# Side-chain requirements of a nanobody against a bacterial TfoX domain protein

The site on this bacterial TfoX domain protein posed a mixed chemical problem. Its strands and helices presented largely nonpolar side chains, interspersed with acidic residues and backbone groups that are costly to bury without a partner. A binder had to cover the former while accommodating the latter.

Target sequence: MFGGVGLYAQGLFFGLIDDDTLYLKGDESLRPDFEAAGSLQFAPFGMSPMAYWSAPAEALDEPDLMVEWARRSIAVAAARKTRKAR

Starting nanobody (VHH): QVQLVETGGGLVQAGGSLRLSCVASGGSLSDYLVGWFRQAPGKERDFVAGITKDGLLRYYQDSVKGRFTISRDNAKNTVYLQMNSLKPEDTAVYYCKAFNSFRYLFSGSGGVWGRGTLVTVSS

In silico complex, binder last:
């Protein structure tokens, strides 16, 4: 069960915090980059994996790198919202 | 080490607005991520909003999106939280935190806390 906090930037849901772990929104185009960085896909107990991956450890330690990862997650959220609005 | 003081709290009616300030001394806020957190009576301290050093990423928890705006003015060594359309559920002591790693975004350790400022929203 998701009991954490959803994160919004520019009105777009781009990430979440669950059990003290930050997860970033992704898609199949971003999956290889997350996996290469060692990120794990969010899969709360009893649920199928969701389209969120743990923030790479390097990004947690380097704020400028986190901004770059977050920008990509925001772009995924924006593209999804644009399809829904049309 | 940087020290933080929050100001701007007070009593306000529902639907009203307040602007909180987090003023730093003893060091420059420009080197820090800053977040606002709040603690209602009997509850844990919860994340409200955060802003990166350069202000390029400003992010909010879902309960305040569209109502609250975080900003910074590094020349004044200050971070702000503009709170609009206030609800009684926003009543809490508001704290700012300065930290240098996203590892500390959701923990009580790491970084520096202000003393807090009370916001009371009456119905």

Residues are numbered sequentially along each chain, not by an antibody scheme. All structures and binding outcomes were predicted computationally, and none was measured.

In the starting model, the binder's CDR3 lay against target I17 and the helical residues from L60 to M66. CDR2 reached target F14, V67 and A70, while the framework met the strand carrying target G6 to Y8. Each mutant was made from, and compared with, the best design so far, termed the reference.

## 1. F102I/R103H

The CDR3 mutant F102I/R103H ranked far worse than the starting design. Binder F102 had rested against target L60, P63 and M66, and binder R103 had formed a salt bridge with target D61. The mutant could not be placed reliably. Loss of the phenyl ring, the positive charge or both may have been responsible.

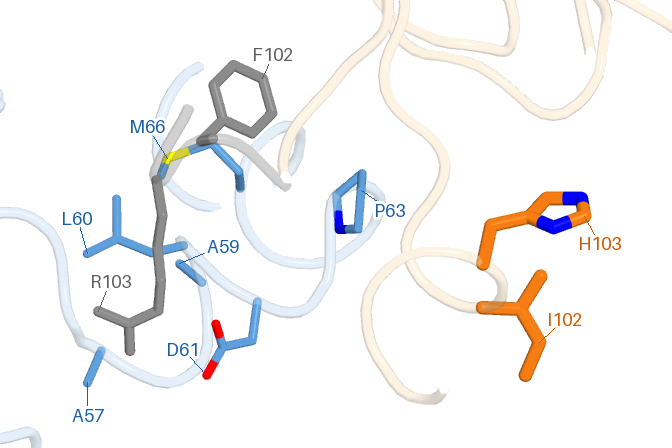
F102I/R103H laid onto the reference pose, with old side chains in gray, new ones in orange and target residues, including L60, D61 and M66, in blue. These views use one predicted model apiece and draw its polar contacts as dashes; the discussion ignores those that don't recur across predictions.

## 2. K53F/Y59S

In CDR2, K53F/Y59S was predicted to be strongly deleterious. Binder K53 had only grazed target P63, whereas binder Y59 had packed against target F14. Serine would offer little in place of that aromatic contact, but no dependable pose emerged and the two changes could not be separated.

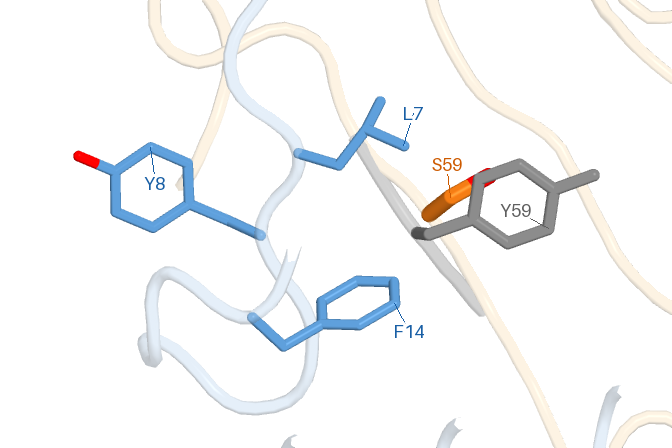
Y59S superimposed on the reference pose, beside target L7, Y8 and F14.

## 3. F102L

The single change F102L scored far below the reference. Leucine kept the position hydrophobic, yet the complex became uncertain. This suggested that the surface formed by target L60, P63 and M66 favored the size or flat shape of phenylalanine.

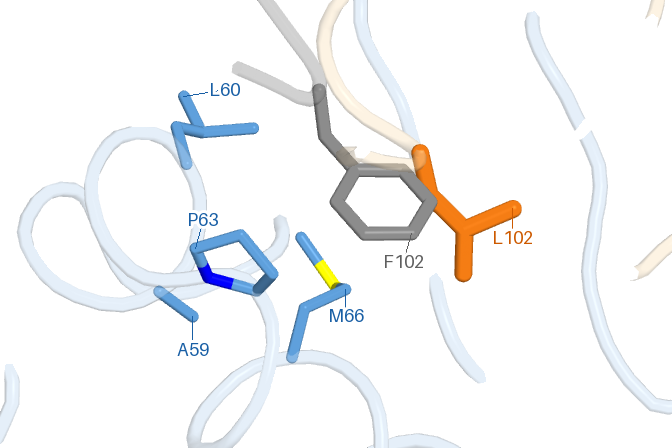
F102L with target L60, P63 and M66.

## 4. S101I/F102N

S101I/F102N was predicted to destabilize the complex severely. Binder S101 had hydrogen-bonded to the backbone of target L60, which an isoleucine side chain cannot do, and asparagine put a polar amide in place of the neighboring ring. Either change might explain why no credible pose was found.

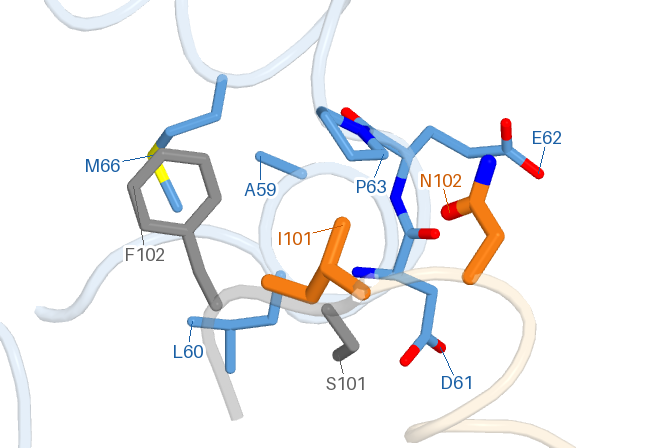
S101I/F102N overlaid on the reference pose, near target L60, D61, P63 and M66.

## 5. L57I

L57I was predicted to be neutral and was not retained. Binder L57 had touched target A70, whereas isoleucine met target L7 and F14 in a shifted pose. Binder K53 gained a salt bridge with target D64 and binder R58 a backbone hydrogen bond with target Y8, but binder T52 left target V67. Gains and losses apparently balanced.

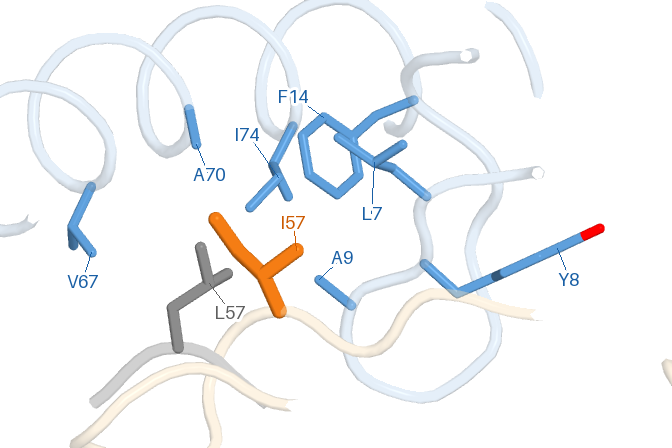
L57I among target L7, F14, V67 and A70.

## 6. Y59Q

Y59Q ranked far worse than the reference, with no well-defined binding mode. Glutamine can form hydrogen bonds but lacks the ring that had lain against target F14. As a lone change, it pointed more directly than mutant 2 to a need for aromatic packing at binder position 59.

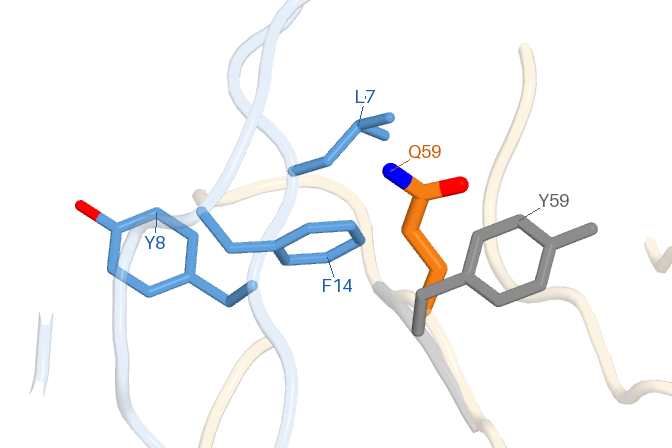
Y59Q laid onto the reference pose, with target L7, Y8 and F14.

## 7. R103N

R103N was predicted to be very harmful. The binder's arginine had both packed on target L60 and paired with the carboxylate of target D61. Short and uncharged, asparagine was probably ill suited to either role, although the model was too uncertain to show its contacts.

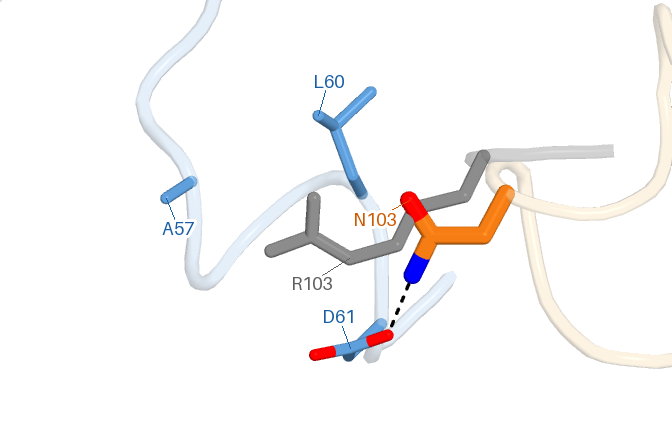
R103N near target A57, L60 and D61.

## 8. R103T/F106L

Combining R103T with F106L gave a mutant that scored far below the reference. Threonine removed the charge facing target D61, and leucine replaced the ring covering target I17. No reliable pose remained. Since losing the arginine alone had been so costly, the effect of F106L stayed unresolved.

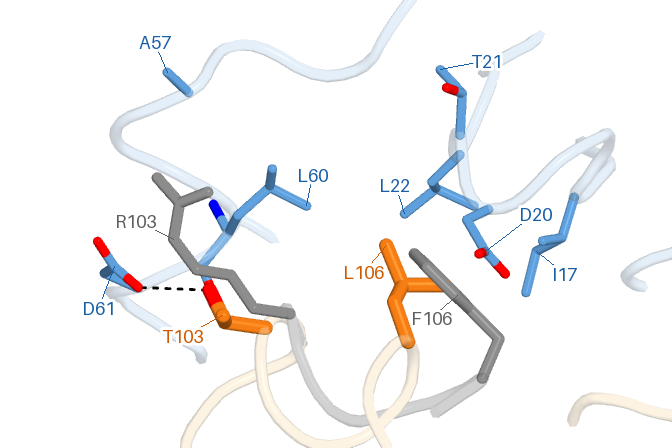
R103T/F106L with target I17, L22, L60 and D61.

## 9. F102Y

F102Y was predicted to be strongly deleterious, and the binder's placement became doubtful. Tyrosine adds only a hydroxyl, so an aromatic ring was evidently not sufficient. The nonpolar surroundings of target L60, P63 and M66 may have offered that group neither room nor a partner.

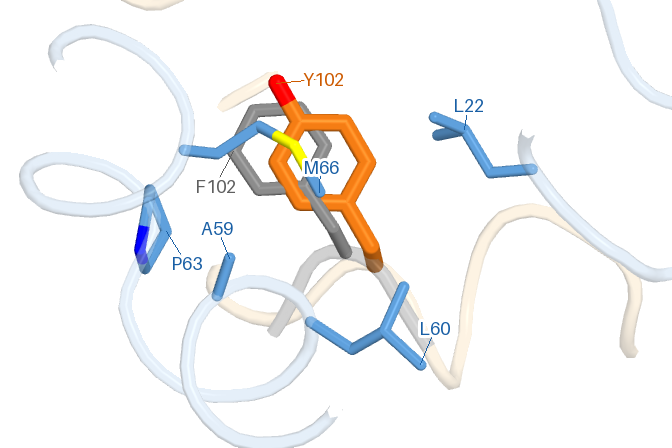
F102Y among target L22, L60, P63 and M66.

## 10. K53H

K53H was predicted to stabilize the complex, and this mutant became the reference. Where lysine had scarcely reached target P63, histidine packed against target P63 and D64 and hydrogen-bonded to the latter. Binder L56 also gained contact with target V67, and binder F106 with target L22. A compact polar ring seemed to fit this helix better than a long, flexible cation.

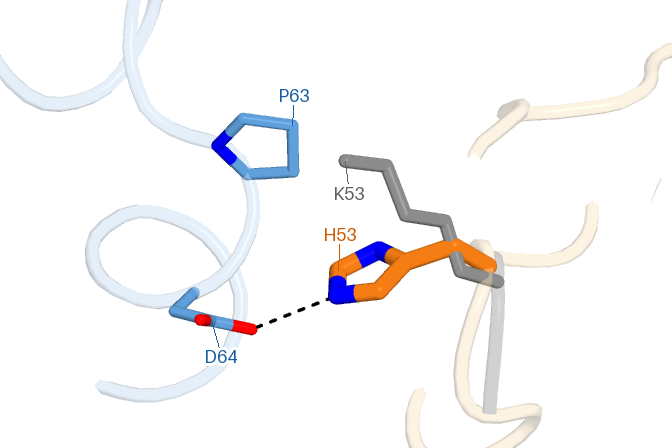
K53H beside target P63 and D64.

## 11. T52L

Added to the K53H reference, T52L ranked far worse. Threonine had packed against target V67, but the larger leucine only brushed target M66 and V67. Binder L56 also lost its contact with V67, while binder L57 gained one. The extra bulk may have disturbed the seating of CDR2 on the helix.

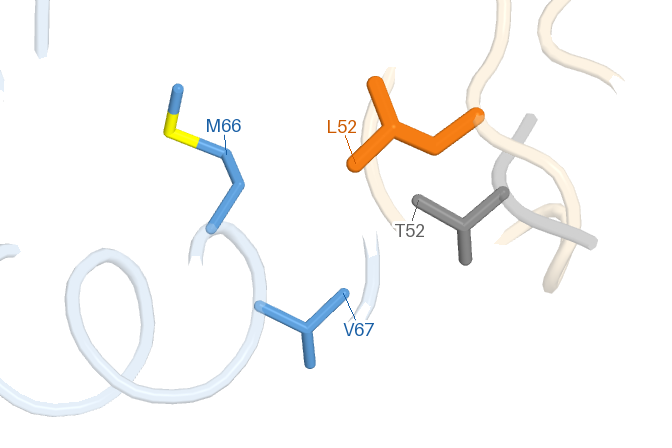
T52L next to target M66 and V67.

## 12. F102L with H53 present

In the K53H background, F102L scored below the reference. This time a pose was obtained, in which leucine kept the backbone hydrogen bond to target L60 and the packing on target L60 and M66. The binder shifted, and its T52 lost contact with target V67, but a similar shift had been harmless in mutant 5. The contacts therefore did not readily explain the decline.

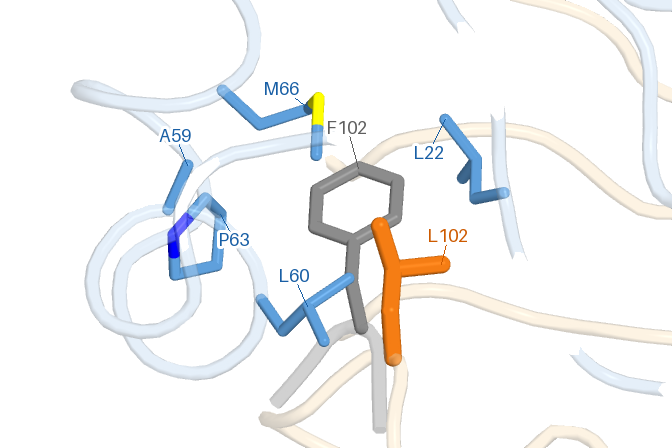
F102L with target L22, L60, P63 and M66.

## 13. L57I/R58T

L57I/R58T was predicted to be beneficial, and both changes joined K53H in the reference. Binder I57 kept leucine's contact with target A70 and added target L7 and F14. Binder R58 had only skimmed target Y8 and A9, whereas T58 hydrogen-bonded to the Y8 backbone through both its main chain and its side chain. As the pose shifted, binder L56 reached target R71 and I74, binder F47 moved from target L7 to V5, and binder T52 left target V67. Binder D54 also drew away from the like charge of target D64.

Both new residues are β-branched and favor an extended backbone, which may have aided pairing with the target strand. L57I alone had been neutral, but that was before K53H, so the gain could not be assigned to R58T alone.

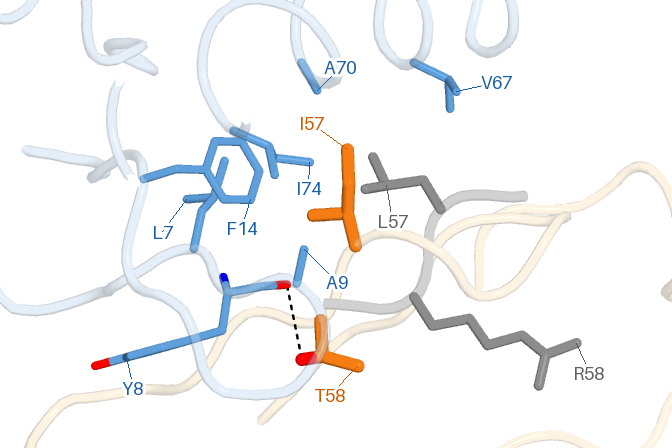
L57I/R58T with target L7, Y8, F14 and A70.

## 14. T58Y

T58Y was predicted to be harmless but no improvement, so threonine stayed. Tyrosine preserved the main-chain bond with target Y8, packed on target Y8 and A9, and hydrogen-bonded to the backbone of target Q10 and G11. These additions may have merely offset the loss of threonine's side-chain bond and of the contact between binder L56 and target I74.

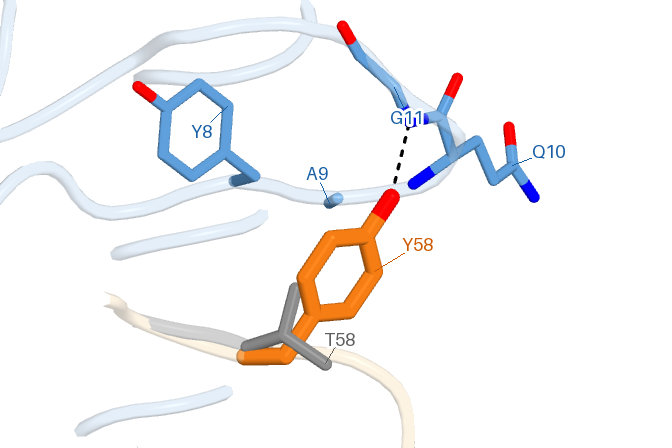
T58Y alongside target Y8, A9, Q10 and G11.

## 15. T58N/L105P

T58N/L105P ranked far worse than the reference and yielded no trustworthy pose. Binder T58 had bonded to target Y8, while binder L105 had made only slight contact with target I17. Asparagine might have weakened the strand pairing, or proline might have distorted CDR3; neither change was examined alone.

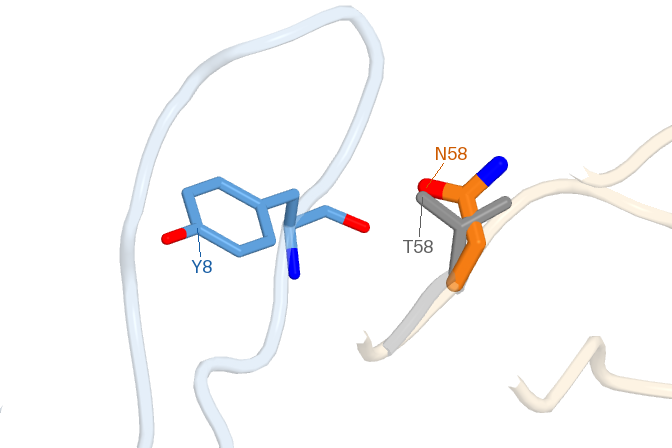
T58N superimposed on the reference pose, beside target Y8.

## 16. D54K/S101N

D54K/S101N was predicted to be harmful and was not kept. Binder D54 had lain at the fringe of target V67 and R71. Lysine instead formed a salt bridge with target D64, but binder H53 lost its packing on that residue. Binder N101 still touched target D61, yet lacked serine's hydrogen bond to the target L60 backbone. The new ion pair apparently did not compensate for these losses.

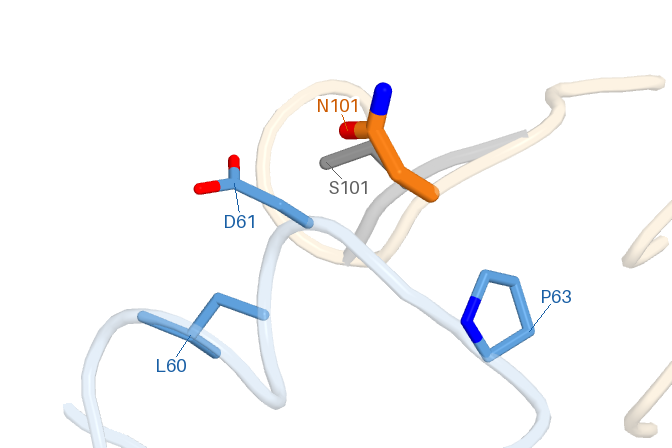
S101N near target L60, D61 and P63.

## The resulting design and the preferences of the site

The best design was mutant 13, which carried K53H/L57I/R58T. It ranked far better than the starting nanobody, and its interface was predicted with confidence.

Final sequence: QVQLVETGGGLVQAGGSLRLSCVASGGSLSDYLVGWFRQAPGKERDFVAGITHDGLITYYQDSVKGRFTISRDNAKNTVYLQMNSLKPEDTAVYYCKAFNSFRYLFSGSGGVWGRGTLVTVSS

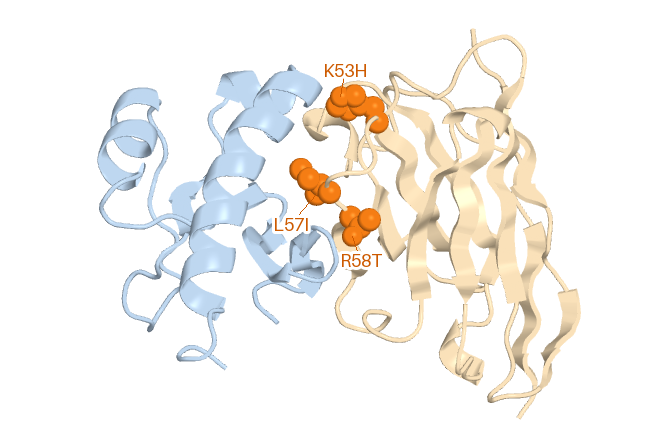
The whole final complex, with the target in pale blue, the binder in pale orange and the K53H/L57I/R58T side chains as orange spheres.

In CDR3, the predictions favored phenylalanine at position 102, against target L22, L60 and M66, and arginine at 103, spanning target L60 and D61. Serine at 101 supplied a hydrogen bond and phenylalanine at 106 covered target I17, although neither was varied alone.

In CDR2, they favored a small residue such as threonine at 52, histidine at 53 facing target P63 and D64, and tyrosine at 59 over target V5 and L7. Isoleucine at 57 suited target L7, F14 and A70 when accompanied by threonine or tyrosine at 58, both of which paired with the backbone of target Y8. Binder framework residues Y60 and D62 continued that pairing to target G6 and G4.

The predictions argued against leucine or tyrosine at binder position 102, a short neutral residue at 103, loss of the ring at 59 and added bulk at 52. Overall, they favored keeping the existing aromatic contacts and the CDR3 salt bridge while fitting loosely engaged CDR2 positions more closely to the target.